# Fitting a minibinder to a cytochrome c surface

The surface we are looking at belongs to a cytochrome c domain-containing protein from Pseudomonadota. The patch covered by the binder consisted mostly of loops, rich in proline and glycine, with a little helix alongside. Across it lay a three-helix minibinder of 66 residues.

Target sequence: MTKPFIPSFLLTALLSLSAMADEPFEIGKRLFTQGAKPPCATCHTLSDAGSSGQIGPNLDELAPTTDMVMSAVKGGVGVMPAYEETLSSDEIKALAHYVTTATDK

Starting binder: SSFEEFKRRFFRYHQEMSSKPTLSPEERREARRVTAEGSKILAERYRKEGDLEMAERYQEVYEAVR

The two are predicted to dock like this:
């Protein structure tokens, strides 16, 4: 008598539930606080990150667009260094997703 | 202390610069010079205090803007 495929489907469903997390947001937050060199948190204030850096603009107040974040991170602006030689395209997109999501009013 | 005063002036300078919509090329060069010099001072002070994580962070800022 064939019986329980149910345990296998339930196990698969539980694993799939974990994959629904906003992974680009978590990647962007780690890059913001630790992974970027220098870390964005050293220079920027962003409440979600718990950062209070004062060299660059307060990002909660600026509430930048995706295009603003990507342009500034790629090429730098003013005293902000360029990151495109040390961060991949996907990492820069994850940073932009994180910053815009965390500062969305 | 004079170090706390240095930090206040350093961060105030940058808050003022960030309130401008654009910097001239000359203003940008000066701002990068101020950032580089101040970050080097911060890194050296944190190193002396034994805060090696903060020392590395500001050393990285110095290298990125010098």
């Amino acid at each position: 008598m064939t019986k329980p495929f149910i345990p296998s489907f339930l196990l698969t469903a539980l694993l799939s539930l974990s994959a629904m997390a906003d992974e680009p947001f978590e990647i962007g937050k780690r890059l913001f606080t630790q992974g970027a060199k220098p870390p964005c948190a050293t220079c920027h204030t962003l409440s979600d990150a718990g950062s209070s850096g004062q060299i660059g603009p307060n990002l909660d107040e600026l509430a930048p667009t995706t295009d603003m974040v990507m342009s500034a991170v790629k090429g730098g602006v003013g005293v902000m260094p360029a990151y495109e030689e040390t961060l991949s395209s996907d990492e820069i997109k994850a940073l932009a997703h994180y910053v815009t999501t965390a500062t969305d009013k | 202390s004079s170090f706390e005063e240095f930090k206040r002036r350093f961060f105030r300078y940058h808050q003022e610069m960030s309130s401008k919509p654009t910097l001239s090329p000359e203003e940008r060069r000066e701002a990068r010079r101020v950032t580089a010099e101040g970050s080097k001072i911060l890194a050296e002070r944190y190193r002396k205090e034994g805060d090696l994580e903060m020392a590395e962070r500001y050393q990285e800022v110095y290298e990125a803007v010098r």

The binder's first helix met target Q54, I55 and P57, its second reached target G78 and V79, and its third covered target K37, P38, P39, T42 and P81.

Every structure here was predicted, and every verdict on binding was computed from those models, not measured. A script made each variant by swapping residues in the template, meaning the best design so far.

## 1. S39→Y

We began in helix 2 with S39→Y, which was predicted to bind far worse. The serine had only grazed target I55, and with tyrosine the binder could not be placed reliably. Perhaps the ring lacked room.

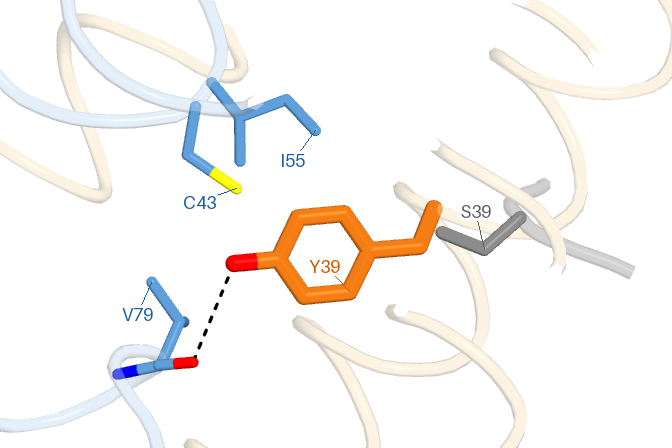
S39→Y, with the old side chain gray, the new one orange, and target C43, I55 and V79 blue. In every panel, a dashed line is a polar contact in that particular model; only those that persist from model to model count as bonds in the text.

## 2. T35→W

One turn away, T35→W also made predicted binding far worse. Threonine had brushed target V79, whereas tryptophan left no dependable complex. Light contact, it seems, need not mean spare space.

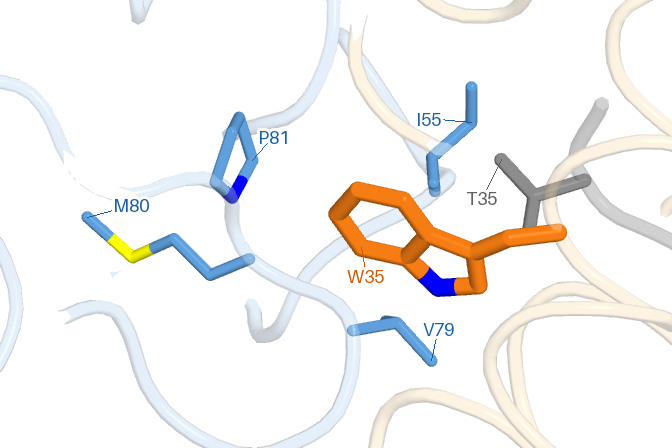
T35→W beside target I55, V79, M80 and P81.

## 3. H14→I/R57→S/V61→Y

The variant H14→I/R57→S/V61→Y was predicted to bind much worse. In the template, H14 on helix 1 rested on target I55, while R57 and V61 on helix 3 met target P39 and P38, respectively. No convincing arrangement remained, and we cannot blame any single swap.

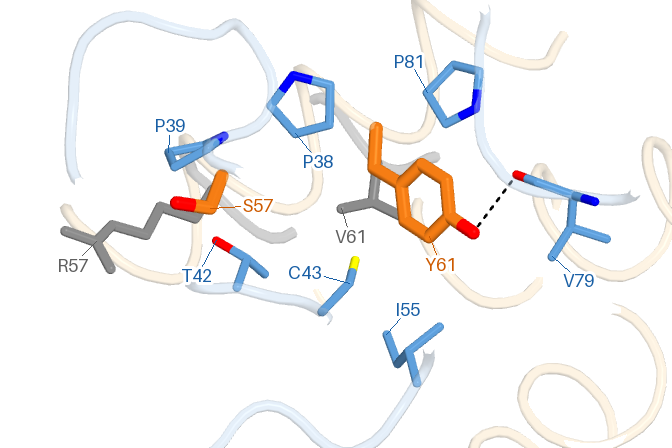
V61→Y and R57→S near target P38, P39, T42 and I55.

## 4. E60→T

With E60→T in helix 3, the design was expected to bind worse. Glutamate had lain against target K37 and P38, but threonine reached only P38. Binder Y58, V61 and A64 also lost their respective contacts with target T42, P38 and P81, suggesting that the short, branched side chain unsettled this helix.

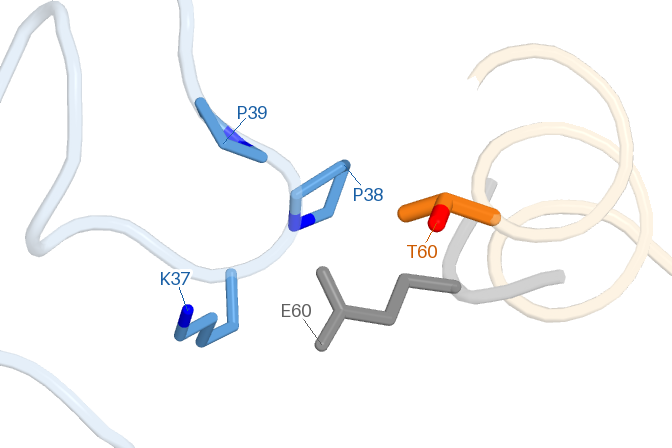
E60→T alongside target K37, P38 and P39.

## 5. H14→L/V34→I/R57→K

Next came H14→L/V34→I/R57→K, predicted to bind far worse. Binder H14 and R57 had touched target I55 and P39, respectively, while V34 in helix 2 had no consistent partner. The variant had no trustworthy placement, and the contacts do not reveal why.

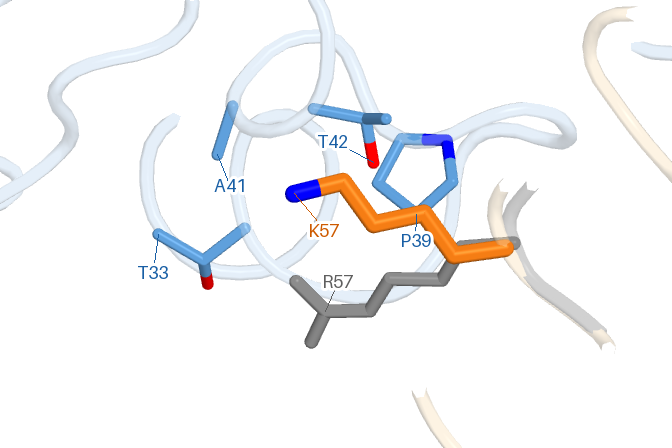
R57→K, overlaid on the template's pose, with target T33, P39, A41 and T42.

## 6. F11→L/Q15→D/R32→P

Modelled binding was far worse for F11→L/Q15→D/R32→P. On helix 1, F11 had covered target Q54 and I55, and Q15 had skimmed that same Q54. On helix 2, R32 had leaned on target V79. No reliable complex emerged. Proline may have disrupted its helix, though that swap was never isolated.

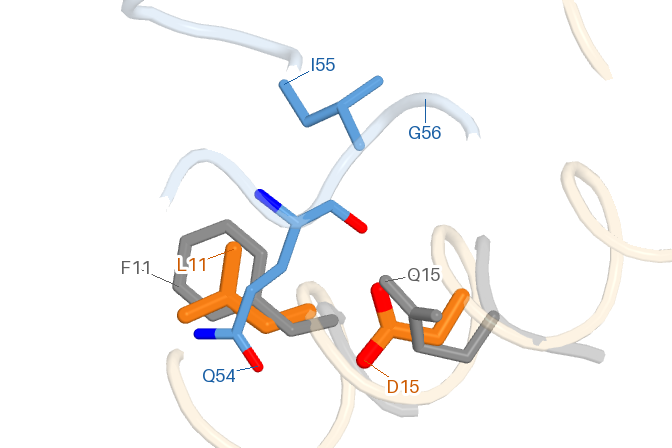
F11→L and Q15→D, overlaid on the template's pose, with target Q54, I55 and G56.

## 7. R57→G

R57→G was predicted to bind far better, and it became the template. Arginine had pressed on target P39, whereas glycine only grazed target P38, P39 and T42. The gains appeared among its neighbours: binder Y58 reached target I55, binder V61 met target T42, and binder E60 formed a salt bridge with target K37. Removing the long side chain plausibly let helix 3 settle more snugly in this sequence.

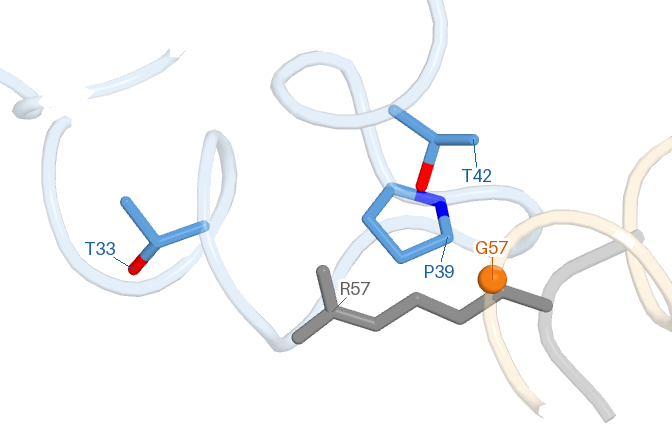
R57→G next to target T33, P39 and T42.

## 8. F10→V

In helix 1, F10→V gave far worse predicted binding. The phenyl ring had sat against target I55, and with valine the binder found no convincing position. Valine is also hydrophobic, so reach and shape probably mattered.

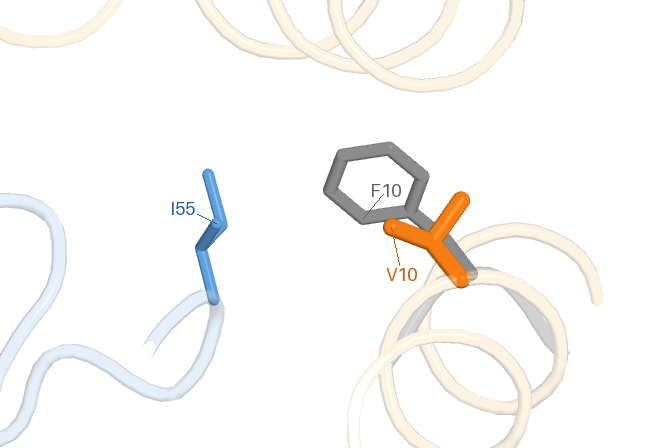
F10→V, overlaid on the template's pose, with target I55.

## 9. L23→D/Y58→F/V61→P

Together, L23→D/Y58→F/V61→P produced a variant expected to bind far worse. L23, in a binder loop, had brushed target G78. Binder Y58 had spanned target T42 and I55, and binder V61 target P38 and T42. Placement became uncertain. A proline within helix 3 is one suspect, but the added charge or missing hydroxyl could have contributed.

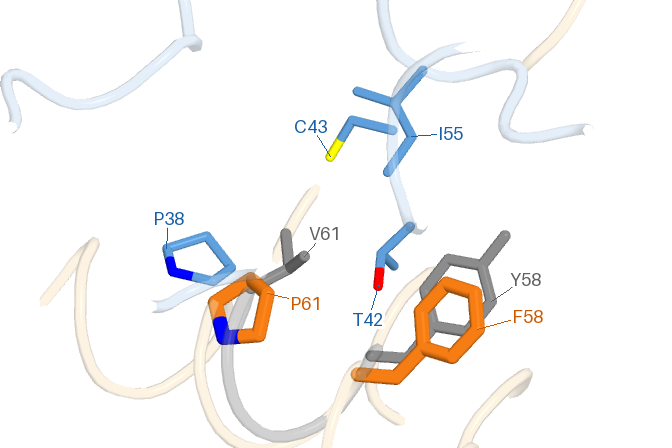
V61→P and Y58→F, overlaid on the template's pose, with target P38, T42, C43 and I55.

## 10. F10→V/A64→M/V65→F

F10→V/A64→M/V65→F was likewise predicted to bind much worse. Near the end of helix 3, A64 had nestled against target P38 and P81, and binder V65 had skimmed target V79. No credible complex formed, but replacing F10, a partner of target I55, had already done that alone. We learned little about the larger side chains.

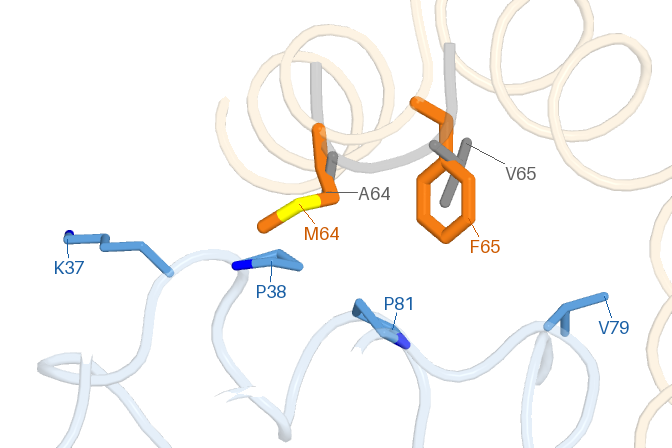
A64→M and V65→F among target K37, P38, V79 and P81.

## 11. Y58→Q

For Y58→Q, the prediction was far worse binding. Tyrosine had bridged target T42 and I55, and glutamine left the binder's position unresolved. A flexible amide presumably could not replace the ring's broad face.

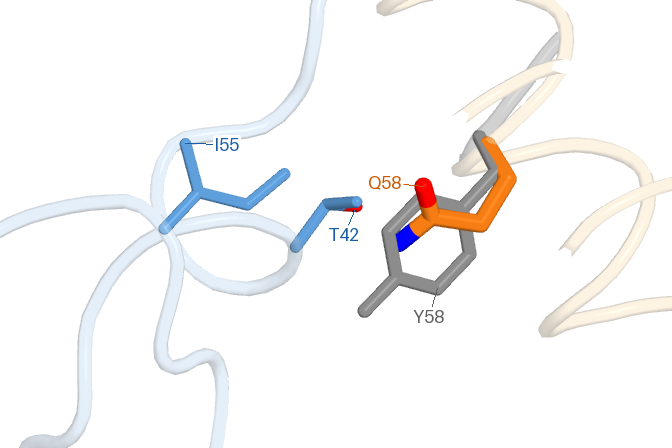
Y58→Q with target T42 and I55.

## 12. H14→A/S19→R/G57→R

H14→A/S19→R/G57→R was predicted to bind about as well as the template, which stayed. Binder A14 still touched target I55, position 19 remained without a steady partner, and the restored arginine only grazed target A41 and T42.

Elsewhere, binder Q15 gained a hydrogen bond to the backbone of target G56, and binder R32 and V61 picked up target V79 and C43, respectively. Binder Y58 lost target T42. These changes may have balanced out, so glycine at 57 was apparently not essential in every setting.

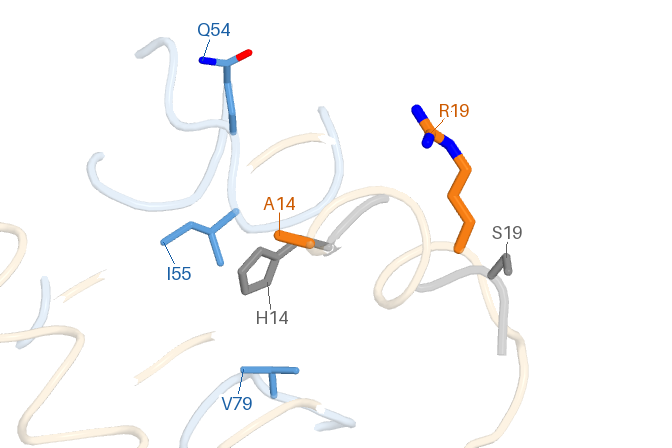
H14→A and S19→R with target Q54, I55 and V79.

## 13. E60→Q

With E60→Q, the variant was predicted to bind better and took over as template. Glutamine gave up the salt bridge to target K37 but lay against both that lysine and target P38. Recall that threonine, also neutral, had fared worse. Glutamine may have preserved glutamate's reach while costing less to shield from water.

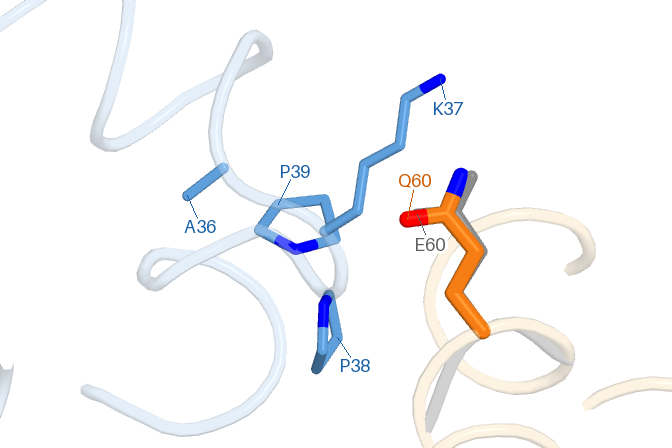
E60→Q beside target A36, K37, P38 and P39.

## 14. F11→N

Predicted binding was worse after F11→N. Asparagine kept the contact with target Q54 but lost target I55, and a new contact between binder Q60 and target P39 did not compensate. The large nonpolar ring probably suited this spot better.

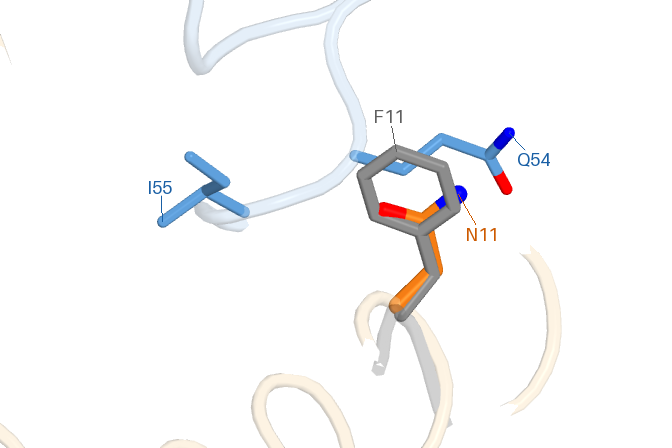
F11→N near target Q54 and I55.

## 15. Q15→R/T35→N/Q60→L

The combination Q15→R/T35→N/Q60→L was predicted to bind far worse. Binder position 15 lost its light touch on target Q54. Where T35 had grazed target I55 and V79, asparagine rested on V79 and hydrogen-bonded to its backbone. Leucine at 60 kept target P38 but traded target K37 for T42. The whole binder sat differently, so these new contacts belonged to another arrangement, and no swap can be singled out.

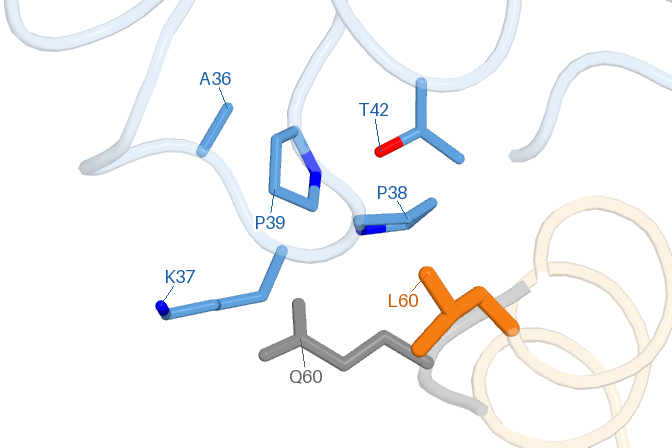
Q60→L with target K37, P38, P39 and T42.

## 16. H14→Q/S19→A/R45→H

H14→Q/S19→A/R45→H yielded a variant expected to bind better, and all three swaps entered the template. Glutamine lay against target I55, as histidine had. Binder positions 19 in helix 1 and 45 in helix 2 had no lasting target contact before or after. These contacts do not explain the gain, which belongs to the set.

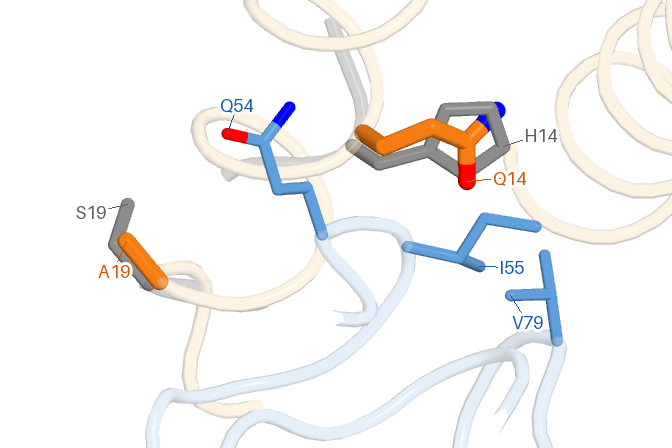
H14→Q and S19→A with target Q54, I55 and V79.

## 17. Y58→T

Y58→T was predicted to bind worse. Tyrosine had covered target T42 and I55, while threonine merely brushed T42. Binder V61 also lost target T42, and binder Q15 lost the template's hydrogen bond to the backbone of target G56. As with glutamine here, removing the ring seems to have loosened the wider interface.

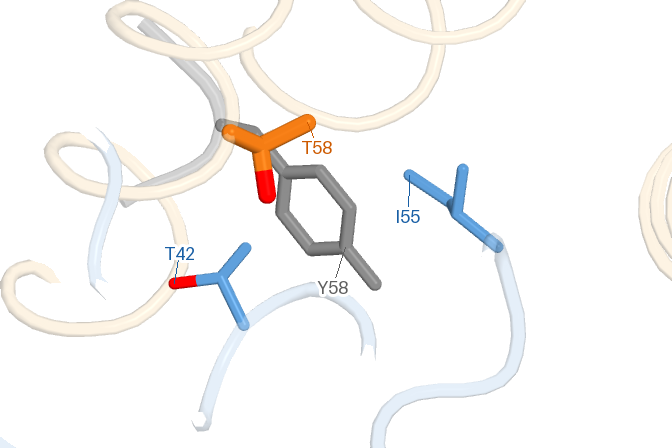
Y58→T beside target T42 and I55.

## What this target wants

The best design was variant 16, carrying H14→Q/S19→A/R45→H/R57→G/E60→Q. It was predicted to bind far better than the start, with a confidently modelled interface.

Final binder: SSFEEFKRRFFRYQQEMSAKPTLSPEERREARRVTAEGSKILAEHYRKEGDLEMAEGYQQVYEAVR

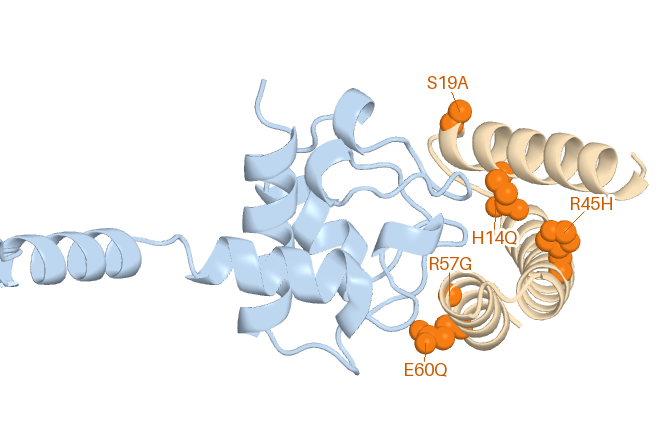
The final complex, with the target pale blue, the binder pale orange, and side chains that differ from the start as orange spheres.

Above all, the predictions favored surrounding target I55, which binder F10, Q14, T35 and Y58 did in the final model. They preferred aromatic rings at binder positions 10 and 58, and also at 11, which ended up against target Q54. Around these, binder Q15 hydrogen-bonded to the target backbone at Q54 and G56, binder R28 did so at G78, and binder S18 rested on target P57.

Along helix 3, they favored glycine at 57, although arginine was tolerated alongside other swaps, and a long, neutral glutamine at 60 against target K37 and P38. Compact, nonpolar binder V61 and A64 completed the fit over target P38, T42 and P81.

They argued against large rings at binder positions 35 and 39, threonine at 60, and shrinking the interface aromatics. Prolines within the helices also looked unpromising, though they appeared only in combination with other swaps.